Designing a minibinder against the ribonuclease P protein component

A lone phenylalanine stands out at this site on the ribonuclease P protein component from Bacteroidota, an aromatic ring among aliphatic side chains, lysines and arginines.

Target: MSQTFQKTEILKSKTVFGELVQKGASTKKHPFVLLWKKMENSQEFPIRIAFSVSKKRFPLAVDRNAMKRKIREIYRLNKNNWYAKLDANYAVLLIYTSNEKRKTAEMETQLKKVFDLFLSHAEPNC

Starting binder, 63 residues: EEEEEEEELEKKFENLAILAALFGDDDGDDIEELFEEVFSNGSDEAFEKLLDMFYDIIFGDDE

Folding the sequences together gives this model.
């Protein structure tokens, strides 16, 4: 399967964002917080995702954009493994909450952990 | 049914608290007032204003 990040994998809907805030669940593995909600709408891919970096923690836009690009790249390389484990469609907002830059290997480890936690809640054993 | 509605309200307040903690400093005084109106008064208008503000902060950062 392609590891490209397609437009139909991007969360941009204001309505869906509102539903995430109103009804979404949160899962946390420092330095990540993940808001997520099961979607009833048809989606081409199991996840529509947006990435955000806390403005309070990273005041400079150049630093936030650099962090976002790093997180998107880690997501892009791992997403197909997570998609294979999902039976429903989800909207996801992923937030980086630390005020410190971290090495890619550490961020990848923690991102995998927060997604494993999300999967356990969304697709429980049984 | 009442238990499910209580869970949805708890999620709404928890998620608003998360967003306020992470994004509140950029015009934070207004965000704190709207947050209190949602929590204390249950204001739908305040909730919609908070959603608009957080959406713009989160999704407008990619300019």
């Amino acid at each position: 399967m392609s590891q490209t990040f397609q437009k139909t994998e991007i969360l941009k809907s204001k309505t869906v964002f509102g539903e995430l805030v109103q009804k979404g669940a949160s899962t946390k593995k420092h330095p990540f917080v993940l808001l997520w909600k099961k979607m009833e709408n048809s989606q081409e891919f199991p996840i529509r995702i947006a990435f955000s970096v806390s403005k309070k923690r990273f005041p400079l836009a150049v630093d936030r954009n650099a962090m976002k690009r790093k997180i998107r790249e880690i997501y892009r390389l791992n997403k197909n493994n997570w998609y294979a484990k999902l039976d429903a469609n989800y909207a996801v907002l992923l937030i980086y909450t630390s005020n410190e830059k971290r090495k890619t290997a550490e961020m990848e480890t923690q991102l995998k952990k927060v997604f494993d936690l999300f999967l356990s809640h969304a697709e429980p054993n049984c | 049914e009442e238990e499910e509605e209580e869970e949805e309200l708890e999620k709404k307040f928890e998620n608003l608290a998360i967003l306020a903690a992470l994004f509140g400093d950029d015009d934070g005084d207004d965000i704190e007032e709207l947050f209190e109106e949602v929590f204390s008064n249950g204001s739908d208008e305040a909730f919609e204003k908070l959603l608009d503000m957080f959406y713009d902060i989160i999704f407008g950062d990619d300019e």

All structures and outcomes here are computed predictions, not laboratory measurements. Each step changes the current lead, initially the starting binder, and is compared with it. Residues are the binder's unless marked as the target's.

Step 1. What happens with N15A and A21Y in helix 1 and F54V in helix 3? Result: The combination is predicted to be deleterious. N15 hydrogen-bonds to the backbone of target L20, V21 and G24, whereas alanine can only pack nearby. Losing that amide is a likely cost, since V54 still meets target F17 and Y21 adds a backbone hydrogen bond to target K56.

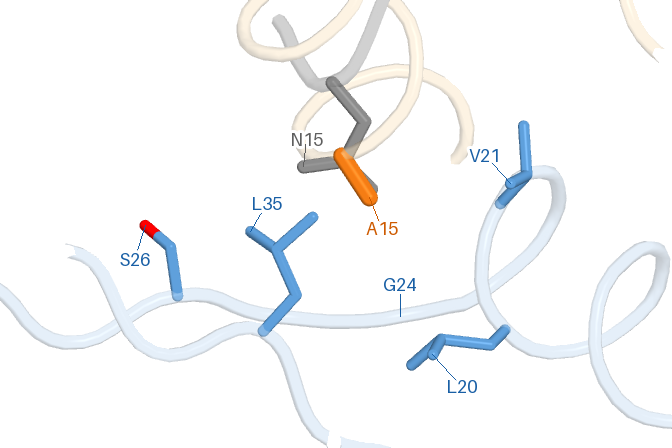
N15A beside target L20, V21 and G24, with the old side chain gray, the new one orange and target residues blue. These views use one predicted model apiece and draw its polar contacts as dashes; a bond that most other predictions lack is treated as absent in the text.

Step 2. How do L22E, N41Y and L51V, one in each helix, fare? Result: They are predicted to be beneficial, and all three enter the current lead. E22 keeps leucine's packing against target I95 and T97 and trades its contacts with target S54 for a salt bridge to target R57, plausibly a good match for this basic loop. V51 adds target F17 to its neighbors, while position 41 makes no lasting contact before or after.

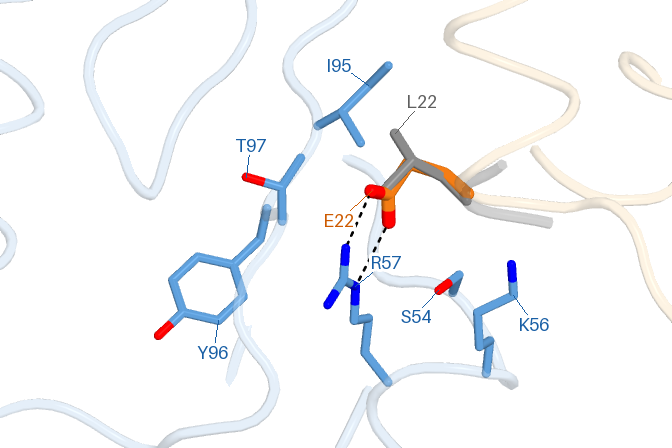
L22E with target S54, R57, I95 and T97.

Step 3. What about A21W, E22R and F54L? Result: This set is predicted to be strongly deleterious. No reliable binding arrangement emerges, so the new contacts are unknown. Arginine replaces the acid paired with target R57, suggesting charge repulsion, though added bulk near target K56 and a lost ring at target F17 may contribute.

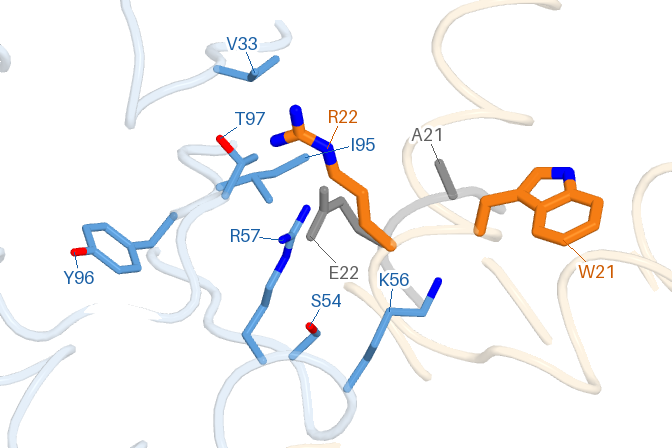
E22R and A21W overlaid on the earlier pose, near target K56 and R57.

Step 4. What if helix 1 takes K11L, N15K and L19K? Result: The effect is predicted to be strongly deleterious, and the binder cannot be placed with confidence. In the lead, L19 rests on target V21 and L35, beside the hydrogen bonds from N15. Two lysines would probably bury charge on this nonpolar patch.

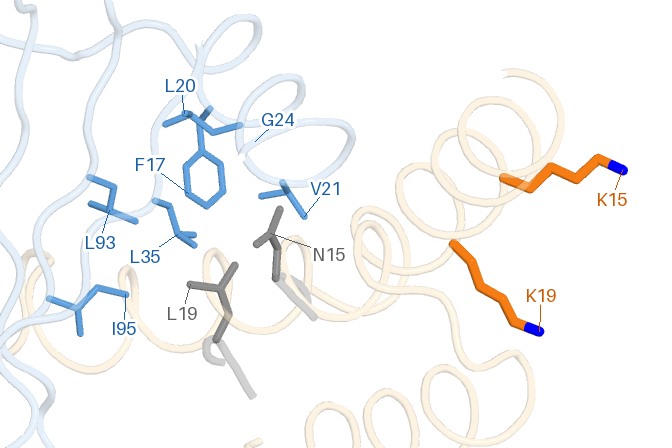
N15K and L19K overlaid on the earlier pose, near target V21 and L35.

Step 5. Where do E8D, E14Q and F54V take the design? Result: Together they are predicted to be deleterious. The shorter D8 loses a hydrogen bond to target Q22, and uncharged Q14 gives up the salt bridge to target K28. V54 still touches target F17, but without an aromatic face. Any of these could matter.

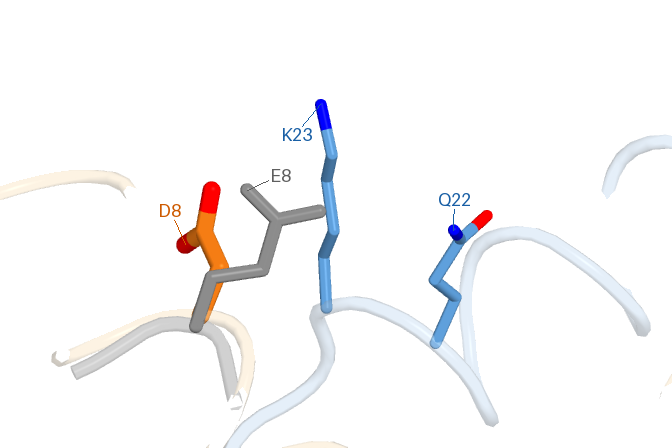
E8D with target Q22 and K23.

Step 6. What follows from K12Y, N15V and the loop change G24Q? Result: These are predicted to be strongly deleterious, leaving no dependable model of the complex. K12 lies against target Q22 in the lead, and G24 has no steady partner. Valine cannot reproduce the hydrogen bonds from N15 to the target backbone, a loss shared with steps 1 and 4 and thus a reasonable suspect.

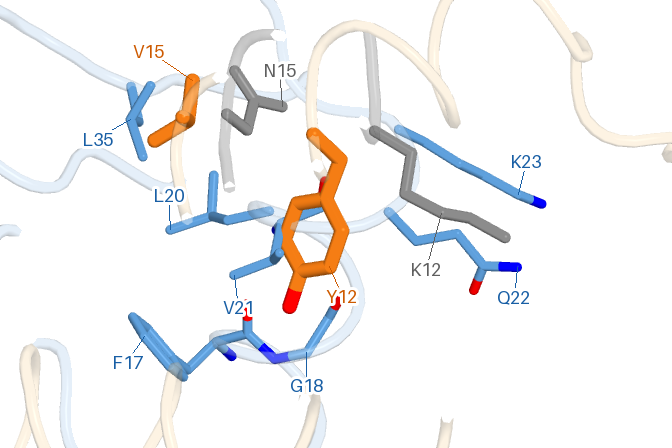
N15V and K12Y overlaid on the earlier pose, near target L20, V21 and Q22.

Step 7. How does the interface respond to E14I, L19D and Y55Q? Result: The trio is predicted to be strongly deleterious, with the binder's position unresolved. It removes the acid facing target K28, charges a nonpolar contact, and discards the tyrosine that lies against target K14 and F17 and hydrogen-bonds to the backbone of target K12. Their effects cannot be separated.

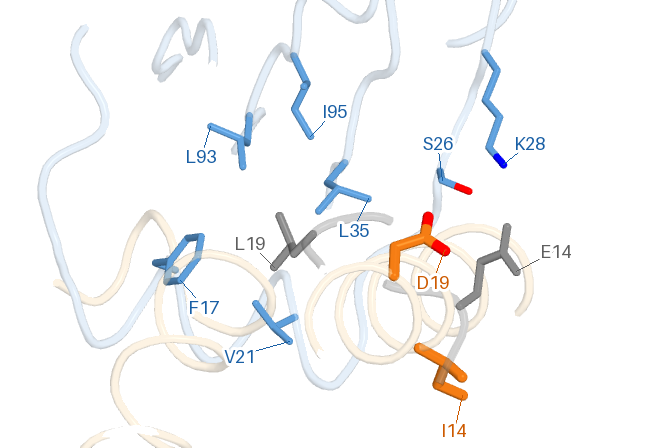
L19D and E14I overlaid on the earlier pose, near target V21, K28 and L35.

Step 8. And E8K, F54L and D62N? Result: This step is predicted to be deleterious. K8 lets go of target Q22 and K23, perhaps repelled by the latter. L54 stays against target F17, while N62 turns a salt bridge with target K68 into a hydrogen bond. The binder also becomes less acidic, which may suit this basic surface less well.

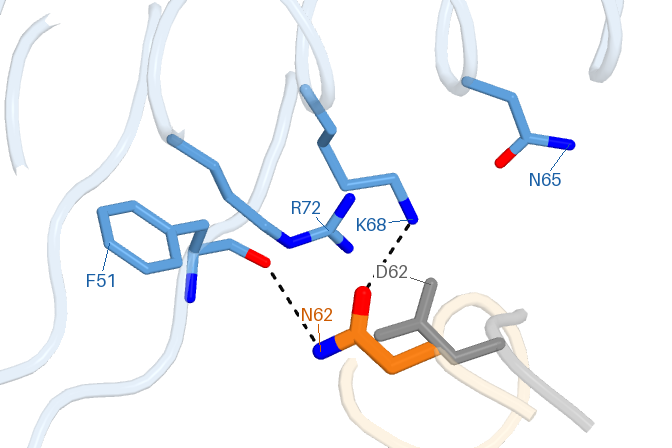
D62N with target N65, K68 and R72.

Step 9. What comes of A21I, F47M and D62N? Result: The changes are predicted to be neutral, so the lead stands. I21 only grazes target K56 and R57, losing alanine's backbone hydrogen bond. M47 keeps contact with target Q22 but not V21, and N62 again hydrogen-bonds to target K68. The lost contacts seem dispensable, or are offset as F23 reaches target V53.

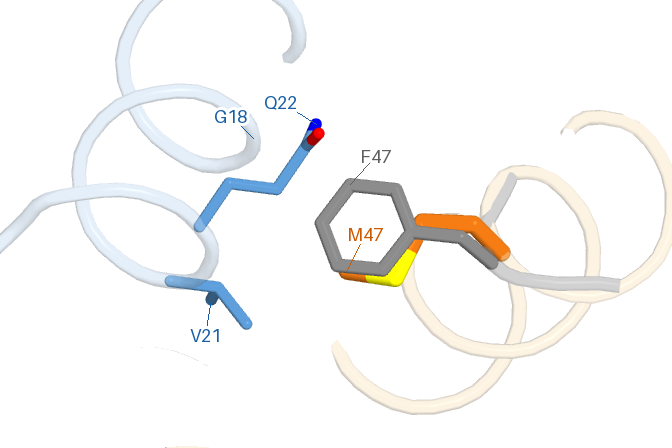
F47M with target G18, V21 and Q22.

Step 10. How do K12T, A20E and A21E play out in helix 1? Result: They are predicted to be deleterious. T12 adds a hydrogen bond to the backbone of target Q22, E21 keeps the backbone bond to target K56, and E20 finds no partner. L19 slips off target L35, but does so in neutral step 9 too, so the contacts do not explain the outcome.

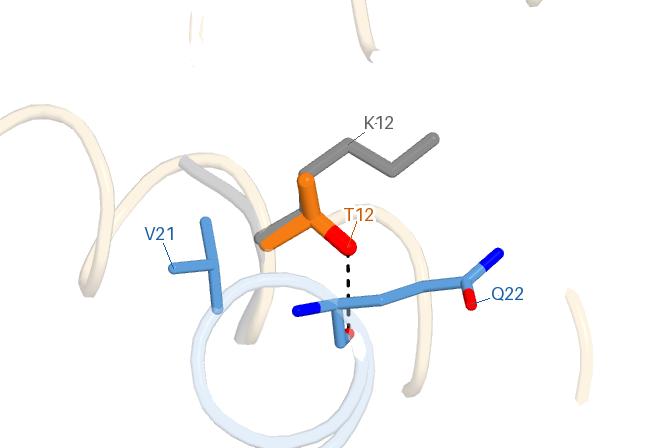
K12T with target V21 and Q22.

Step 11. What do V51R, F59W and E63Q do toward the C-terminus? Result: The set is predicted to be beneficial and is carried into the current lead. W59 keeps phenylalanine's packing on target L11, K12, F17 and A50 and adds a hydrogen bond to the backbone of target L11. Its indole offers a donor that phenylalanine lacks, a plausible source of the gain. R51 exchanges target V21 for target K14, and position 63 stays free. Elsewhere, E22 gains backbone hydrogen bonds with target K55 and K56.

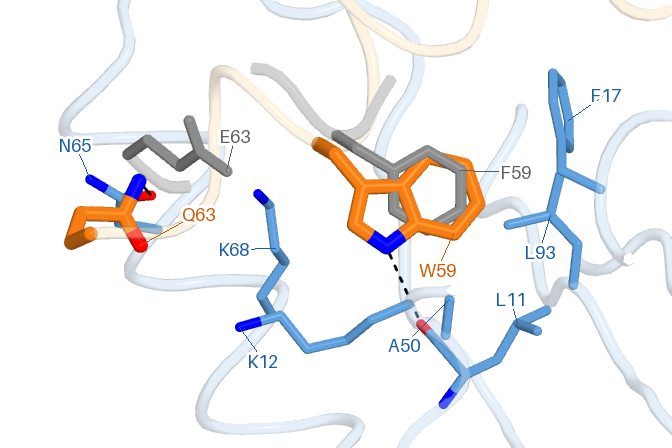
F59W and E63Q with target L11, K12, F17, A50 and K68.

Step 12. What if K11I and D62N accompany the reversal R51V? Result: The net effect is predicted to be neutral, and the lead is unchanged. I11 settles against target K23, V51 returns from target K14 to target V21, and N62 hydrogen-bonds to target K68, while E14 loses its salt bridge. Arginine appears optional at 51, which points indirectly to W59 in step 11.

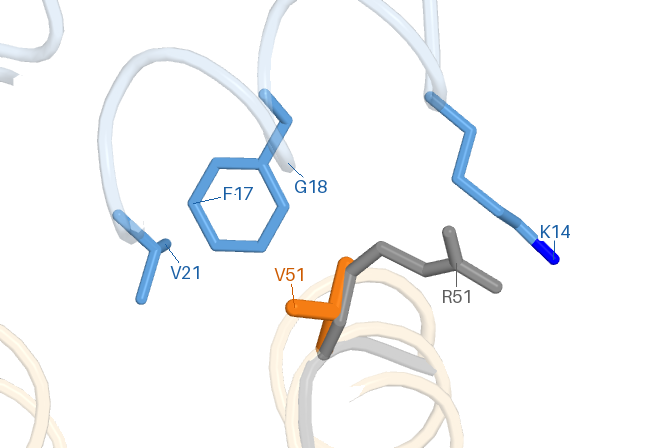
R51V with target K14, F17, G18 and V21.

Step 13. How about I18L, A20G and E22A? Result: These changes are predicted to be deleterious. A22 retains only a backbone hydrogen bond to target S54, shedding glutamate's packing, salt bridge and other hydrogen bonds. L18 keeps target V33 but leaves target K28. The loss at 22 looks most important, although glycine may also loosen helix 1.

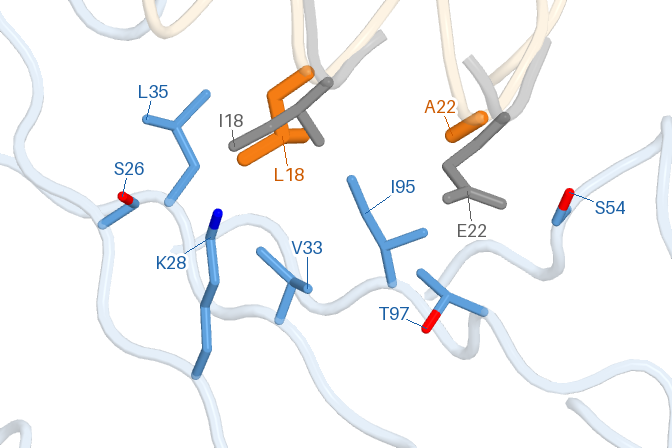
E22A and I18L with target K28, V33, S54 and I95.

Step 14. What should we expect from I18R, G24Q and D61K? Result: The combination is predicted to be strongly deleterious and yields no trustworthy pose. In the lead, D61 bridges to target R64 and K68, and I18 lies against target K28 and V33. Both new positive charges would face basic residues, so repulsion is a likely explanation.

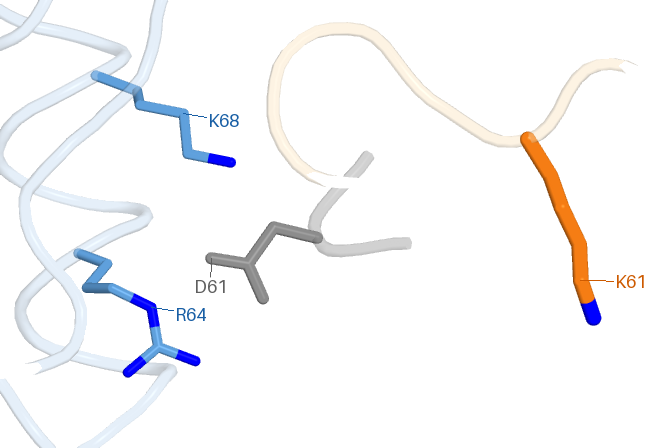
D61K overlaid on the earlier pose, near target R64 and K68.

Step 15. Where do E14N, E22R and F47M leave us? Result: They are predicted to be strongly deleterious, with no convincing placement of the binder. The acids paired with target K28 and R57 both disappear. Since F47M is tolerated in step 9, suspicion falls on the other two, especially E22R, which recurs from step 3.

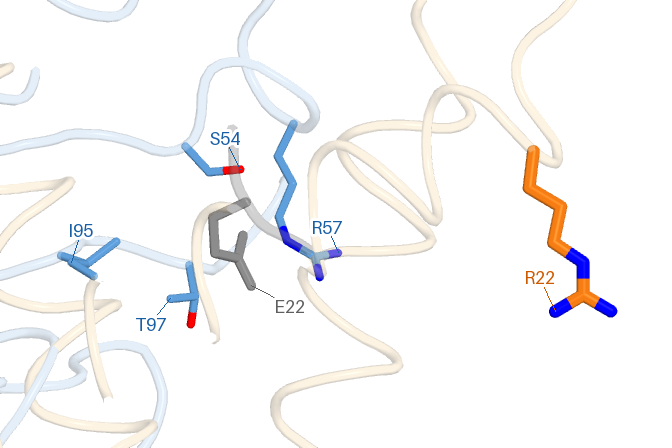
E22R overlaid on the earlier pose, near target S54, R57, I95 and T97.

Step 16. What is the effect of E8W, E14D and R51Y? Result: It is predicted to be strongly deleterious. D14 keeps its charge but loses target S26 and K28, suggesting that reach matters. W8 still meets target K23, while Y51 keeps target F17 and G18 but drops target K14. The bridge from D61 to target K68 also goes, so the damage may be spread out.

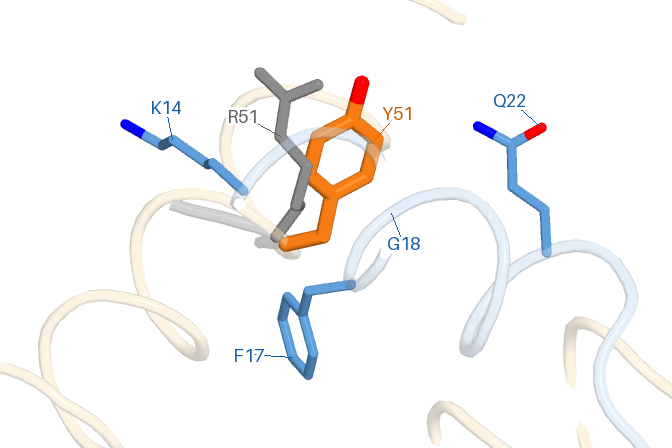
R51Y with target K14, F17 and G18.

Step 17. How does the lead take K12M, E22L and W59I? Result: The trio is predicted to be strongly deleterious. M12 stays on target Q22, and L22 preserves packing but forfeits the bridge to target R57. I59 scarcely reaches the pocket that tryptophan fills. Leucine at 22 is compatible with the starting interface, so the lost ring probably accounts for part of the drop.

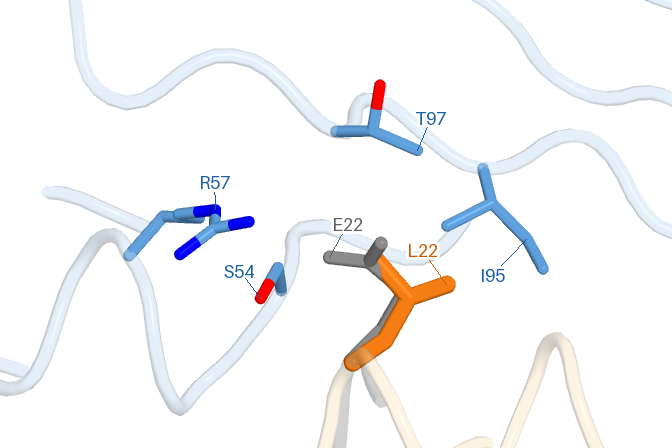
E22L with target S54, R57, I95 and T97.

The best design overall is the lead from step 11, which differs from the start by L22E, N41Y, L51R, F59W and E63Q.

Final binder: EEEEEEEELEKKFENLAILAAEFGDDDGDDIEELFEEVFSYGSDEAFEKLRDMFYDIIWGDDQ

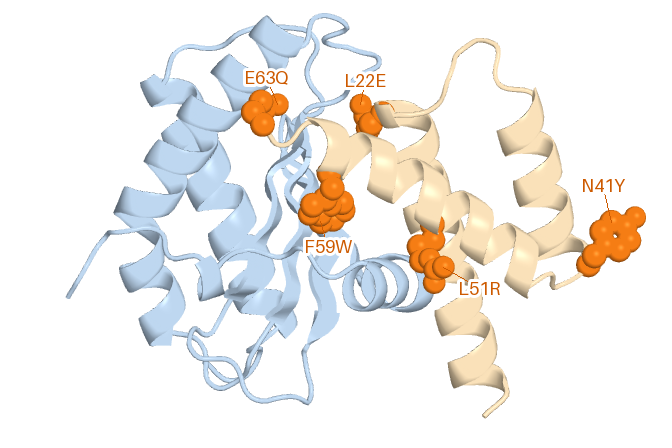
The final complex, with the target pale blue, the binder pale orange and side chains that differ from the start as orange spheres.

What, then, does this target want? Changes always come in threes here, so single-position preferences are inferences. The predictions favor a nonpolar core around target F17 and V21, supplied by L19, F54, Y55 and I58, with a large aromatic at 59, preferably tryptophan. Beside it, they favor asparagine at 15 to hydrogen-bond to the target backbone.

Around that core, the predictions favor acids that reach specific partners: glutamate at 22 for target R57, glutamate at 14 for target S26 and K28, and aspartate at 61 for target R64 and K68. Positions 47, 51 and 62 allow some variation. The predictions disfavor positive charge at 18, 22 or 61, either charge at 19, smaller aliphatic side chains at 54 or 59, and extra acids that form no salt bridge.